Q: This site on HypA, a bacterial hydrogenase maturation factor, combines an exposed strand edge with a neighbouring helix, and its hydrophobic side chains lie among glutamates. How does a nanobody satisfy backbone, nonpolar surface and charge together?

The target is: MHEFSVVKSLVERVCDELSKQGYARACAVRVRRSSAFSEQALREAFRALTRGTPLQDAELLVETTEHLARCSCGAEHVVHSDDLVGHMFVCPACGAVMEIDEHGDLWLLEVEVEEPGS

The starting nanobody is: QVQLVESGGGSVQAGGSLRLSCAASGYTSSIYNMGWFRQAPGKEREGVAALYIPLKLKYYADSVKGRFTVSLDNAKNTVYLQMNSLKPEDTALYYCAASSDKDIFRPRPESYDYWGQGTQVTVSA

This is the structural model for those sequences.
Amino acid sequence: MHEFSVVKSLVERVCDELSKQGYARACAVRVRRSSAFSEQALREAFRALTRGTPLQDAELLVETTEHLARCSCGAEHVVHSDDLVGHMFVCPACGAVMEIDEHGDLWLLEVEVEEPGS
Amino acid sequence: QVQLVESGGGSVQAGGSLRLSCAASGYTSSIYNMGWFRQAPGKEREGVAALYIPLKLKYYADSVKGRFTVSLDNAKNTVYLQMNSLKPEDTALYYCAASSDKDIFRPRPESYDYWGQGTQVTVSA
């Protein structure tokens, strides 16, 4: 399971740092995903992998990558990862096919922590 | 060896927004923590929002959660505080602070080594 392995690495890295810093809980984790990831599979993996960790109650906030694409017809589009089929986007103005290379899978954007207890 | 200069303070009506900026200069590669603190008249200085840079760990005081956002522009060595839905009780002198302590992230004044001069935020009813 591709999503599970990638999410496991992210969760371990964040939990190791939270433990080192003495934080028992995080409120939120924000990530950006490529079209290689199902948001549902990502959320299922996150829920499973965070049970019993400082992240177990954290809200997972998921963003997609945005791409600015200029078609040969002159039209400009903001293309989200979910707009792609096999890395391809079809220009709504003229029907031309454009390839979008996303160069990655999952990025950690931020972790919101709660202040450690007194 | 690290200098912090705040800007963006001012007066605004309740419900309004302001964005504070804190430009860092000097030996900024040694900075691991940056944060925003505030001190209202007759009150102690309190942590508002803080950032641990290596993993982008963020802290917000309960009184500002959902309204304030801290962010960092690495290219400009500038930390921002976006303040939305401002309330009269947000009126205070706001300070930017930084720490070179890689192993300690705490949103408390005693954990920070470098401080800016402060910028006033006034929110009228």

A: All structures and binding changes here are computed predictions, unconfirmed by measurement. Numbering runs sequentially along each chain, without an antibody scheme. The binder's CDR2 lies along the strand, with backbone hydrogen bonds to target V111 and V113, while CDR3 reaches target Q21 and Y23.

Q: What does K102R, in CDR3, do in the first round?

A: It scores below the starting design. Binder K102 only grazes target Q21, and the arginine variant cannot be placed reliably, so the contacts leave the drop unexplained.

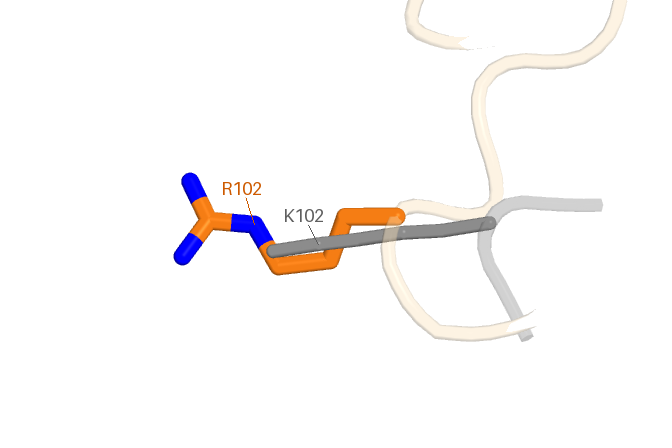
K102R is shown with the old side chain gray and the new one orange; target residues, blue in close-ups, are too distant to appear here. In every panel, a dashed line is a polar contact in that particular model; the discussion ignores those that don't recur across predictions.

Q: What about F105Y, in the same loop?

A: Predicted affinity falls sharply. Binder F105 rests against target Y23 and makes backbone hydrogen bonds to Q21 and Y23. The variant's binding geometry is uncertain, but the added hydroxyl may be hard to accommodate there.

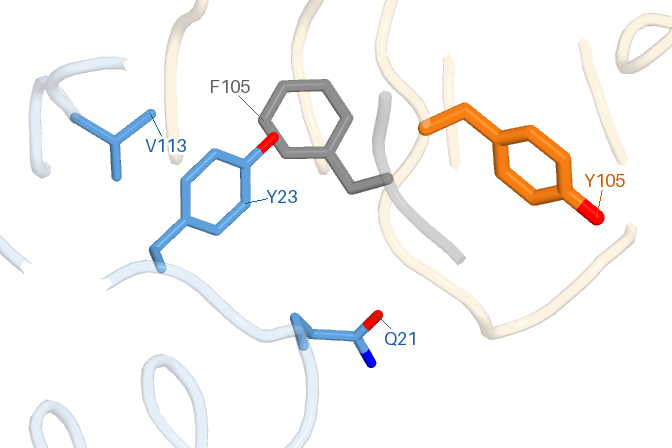
F105Y is shown with target Q21, Y23 and V113.

Q: And K58H in CDR2 together with R106T in CDR3?

A: The pair scores far below the starting design. Binder K58 forms a salt bridge with target E110 and backbone bonds with V111 and V113, while binder R106 hydrogen-bonds to the backbone of target Q21. No dependable complex emerges. Shorter, largely uncharged replacements could weaken either site, but their effects cannot be separated.

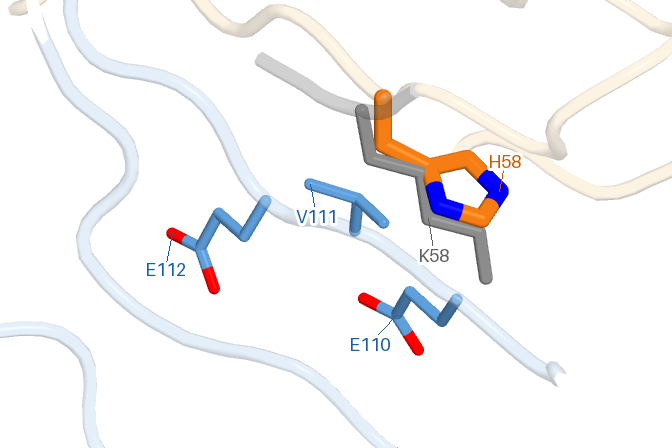
K58H is shown with target E110, V111 and E112.

Q: How does L57N fare in CDR2?

A: It is predicted to impair binding greatly. Binder L57 nestles among target L18, V111 and V113, a hydrophobic patch between helix and strand. The variant's placement is unclear, but an amide would probably give up water there without finding good hydrogen-bond partners.

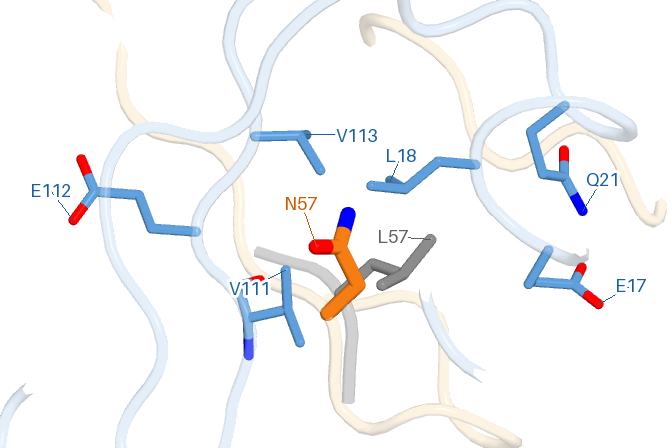
L57N is overlaid on the earlier pose, near target L18, V111 and V113.

Q: What happens next door with K56G?

A: Predicted affinity rises, and this becomes the working design. The lysine lies against target L109 and E110. Glycine gives up those contacts but keeps the backbone bond to target V111, and binder L55 gains contact with target L108. Removing the long side chain may let the loop settle better against the strand.

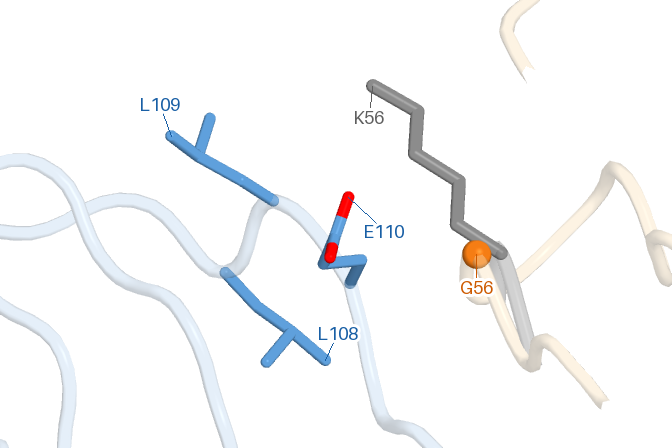
K56G is shown with target L108, L109 and E110.

Q: With G56 carried forward, what does K58I do?

A: It is predicted to be very harmful. Isoleucine cannot reproduce the lysine's salt bridge with target E110, and whether the backbone bonds survive is unresolved. This single mutation suggests that a long, positive side chain matters here.

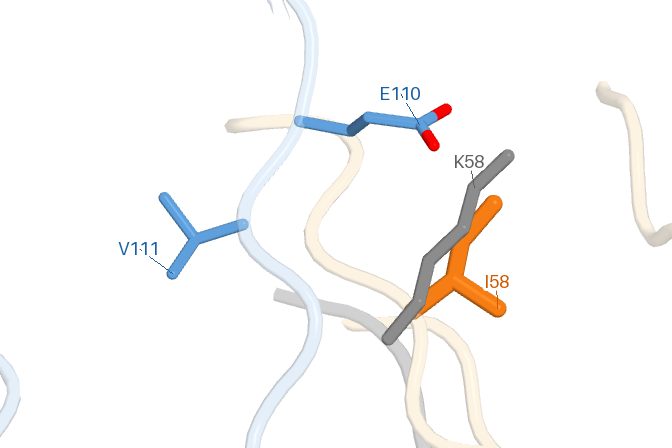
K58I is overlaid on the earlier pose, beside target E110 and V111.

Q: What about combining L55K in CDR2 with R106W?

A: Predicted affinity is much lower. Binder L55 touches target R13, V14, E17 and L108, and binder R106 bonds to the backbone of target Q21. Lysine puts charge on a partly nonpolar surface, while tryptophan replaces a flexible donor with a rigid ring. Either could be responsible, and the variant has no trustworthy pose.

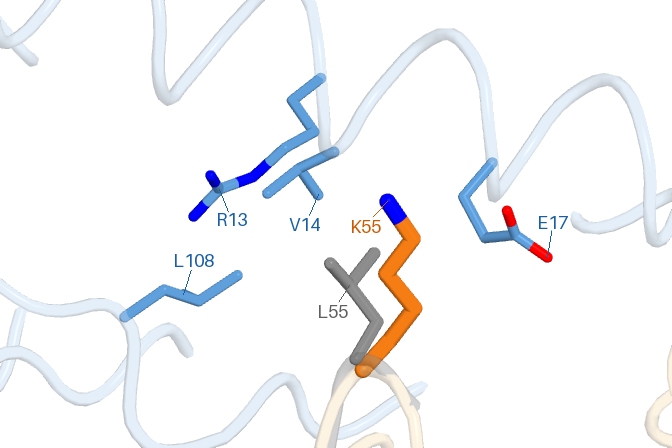
L55K is overlaid on the earlier pose, near target R13, V14, E17 and L108.

Q: And R106I alone?

A: It scores far below the working design. Isoleucine's side chain cannot donate a hydrogen bond to the backbone of target Q21 as arginine's can. That loss is a plausible cause, though the new contacts cannot be determined.

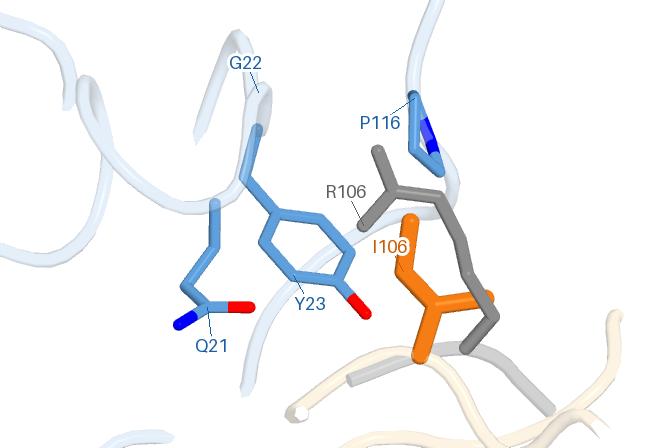
R106I is shown with target Q21, G22, Y23 and P116.

Q: Back in CDR2, how does Y59E turn out?

A: Predicted affinity falls steeply. In the working design, binder Y59 leans against target E115. The variant's arrangement is uncertain, but replacing the ring with a negative charge near target E112, E114 and E115 probably brings repulsion.

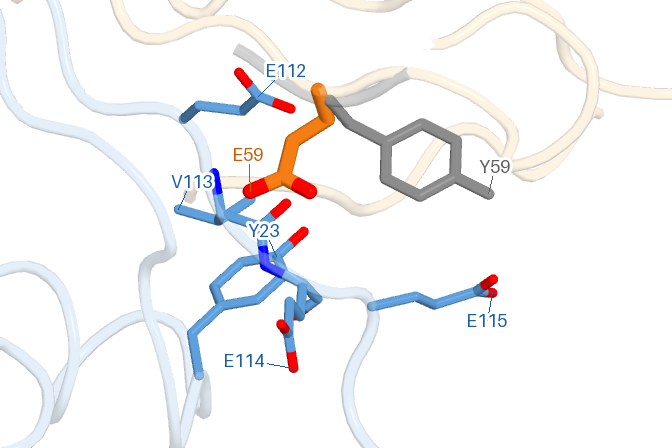
Y59E is overlaid on the earlier pose, near target Y23 and E112 through E115.

Q: What does the round with L55Y show?

A: It is predicted to be harmless but brings no clear gain, so leucine stays. Of leucine's partners, target R13, V14, E17 and L108, tyrosine keeps only E17. Binder Y52 loses its packing against target E17, and a backbone hydrogen bond to target Q21 passes from binder K102 to D103. The contacts do not make clear why these changes balance.

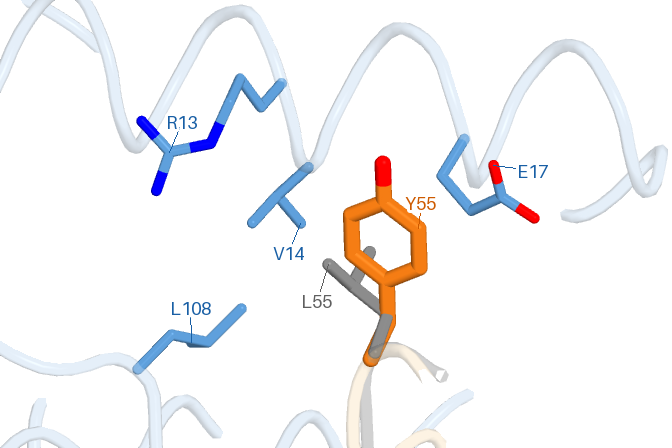
L55Y is shown with target R13, V14, E17 and L108.

Q: And L55I?

A: This is predicted to impair binding severely. Isoleucine is about as hydrophobic as leucine, so shape is the likelier cause: branching next to the backbone may crowd the loop or spoil the fit against target V14 and L108. There is no reliable structure to check this against.

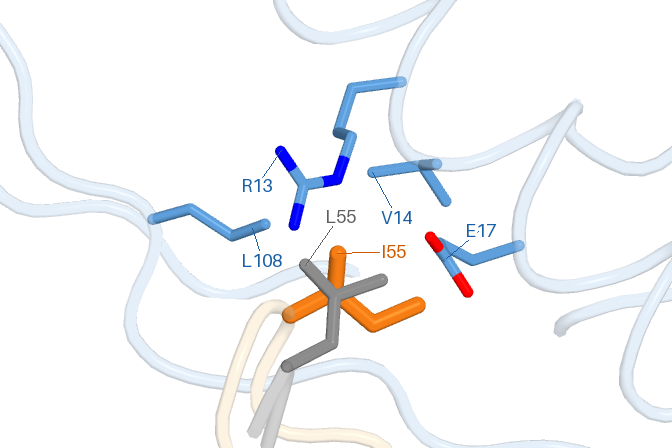
L55I is shown with target R13, V14, E17 and L108.

Q: What comes of D103L, in CDR3?

A: Predicted affinity is far lower. In the working design, binder D103 lies against target K20 and forms a salt bridge with it. Leucine cannot supply that charge pairing, which may explain the result, although its own contacts are unknown.

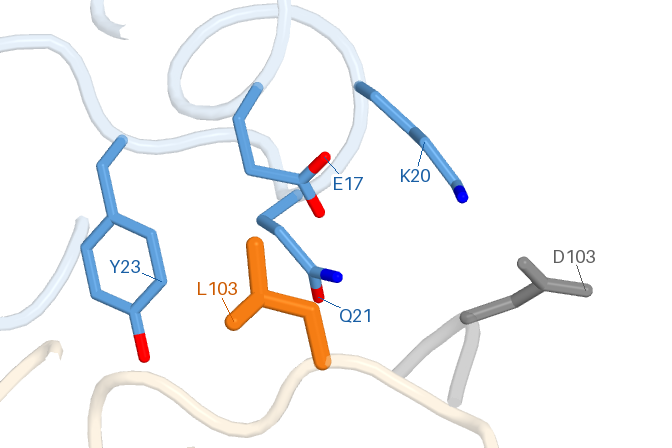
D103L is overlaid on the earlier pose, near target E17, K20, Q21 and Y23.

Q: How about L57Q?

A: It scores far below the working design. Glutamine is longer than asparagine but likewise offers an amide where leucine meets target L18, V111 and V113. Neither variant can be positioned with confidence, and together they suggest that this patch prefers a nonpolar partner.

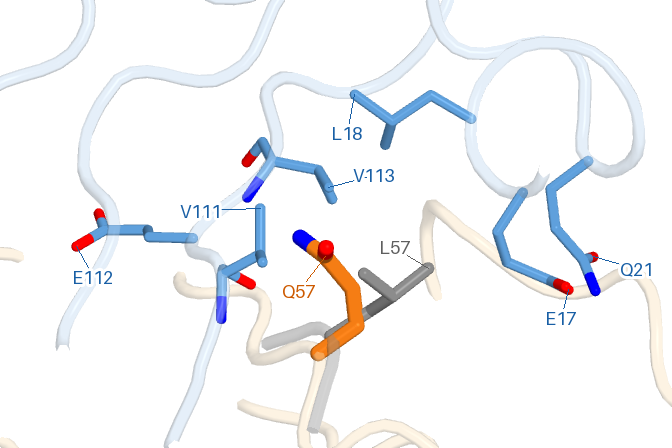
L57Q is overlaid on the earlier pose, near target L18, V111 and V113.

Q: What does L55F do?

A: It is predicted to be helpful and joins G56 in the working design. Phenylalanine keeps contact with target V14, E17 and L108, though not R13. Elsewhere, binder Y52 loses its hydrogen bond and packing with target E17, and binder L57 loses target L18. The ring may cover V14 and L108 well enough to outweigh those losses, whereas tyrosine's hydroxyl may discourage the same fit.

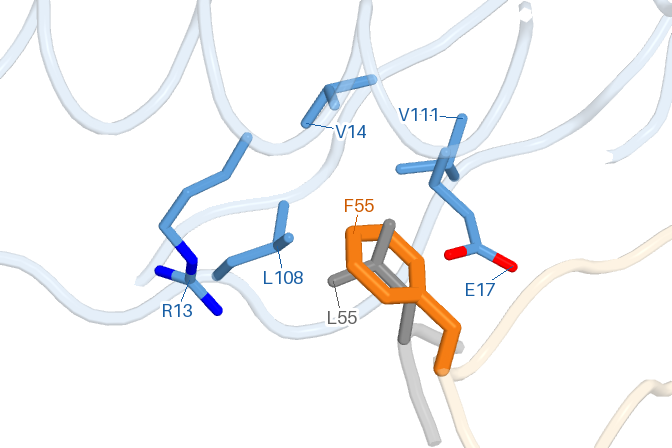
L55F is shown with target R13, V14, E17, L108 and V111.

Q: And I31L in CDR1 together with G56P?

A: Predicted affinity is higher, and both mutations are kept. Binder position 31 makes no persistent target contact with either side chain. Proline retains glycine's backbone bond to target V111 and adds packing against L108, L109 and E110, while binder L57 loses contact with target V113. Proline may also stiffen the loop. It seems the likelier contributor, but the round does not isolate it.

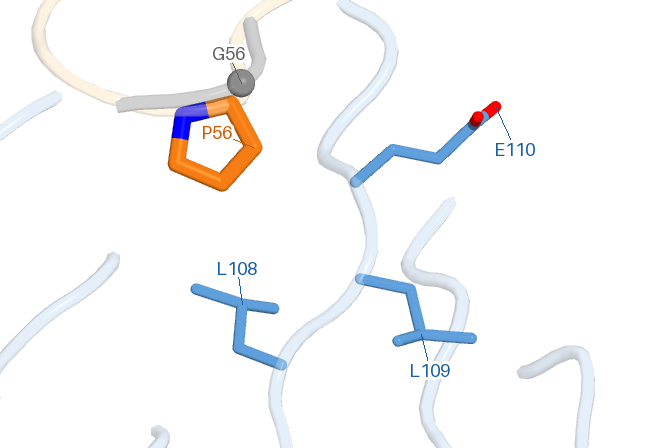
G56P is shown with target L108, L109 and E110.

Q: Which design comes out best overall?

A: The one carrying I31L, L55F and K56P relative to the start. It scores far above the starting design, and its interface is modelled with confidence.

Its sequence is: QVQLVESGGGSVQAGGSLRLSCAASGYTSSLYNMGWFRQAPGKEREGVAALYIPFPLKYYADSVKGRFTVSLDNAKNTVYLQMNSLKPEDTALYYCAASSDKDIFRPRPESYDYWGQGTQVTVSA

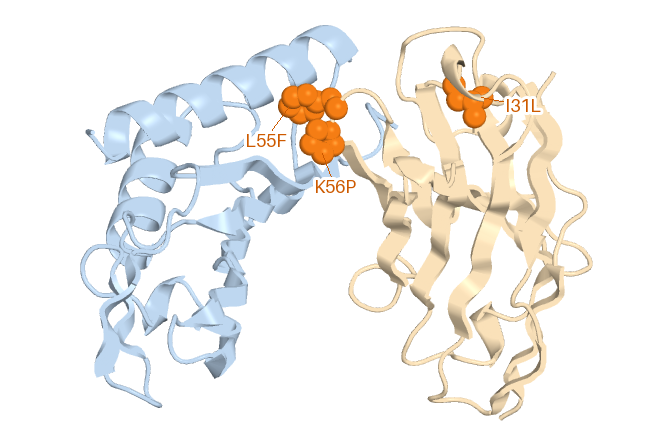
The final complex is shown with the target pale blue, the binder pale orange and the side chains changed by I31L, L55F and K56P as orange spheres.

Q: So what does this target want from a binder?

A: The predictions favor a CDR2 that pairs its backbone with target V111 and V113. Along that loop, they favor phenylalanine at 55 against target V14 and L108, compact proline or glycine at 56, and leucine at 57, which ends up against target E17, Q21 and V111. Binder K58 supplies a positive charge for target E110, and binder Y59 a ring against target E115.

In CDR3, they favor keeping F105 against target Y23, R106 as a donor to the backbone of target Q21, and aspartate at 103, although its salt bridge is not among the final contacts. The final model also pairs binder Y52, Y60 and R108 with target Q21, E112 and E115 respectively, but no mutation tests those positions.

The predictions argue against amides at binder position 57, an acid at 59, and isoleucine or leucine in place of the charges at 58, 103 and 106. Even conservative swaps need care: K102R lowers predicted affinity, and L55I and F105Y lower it greatly.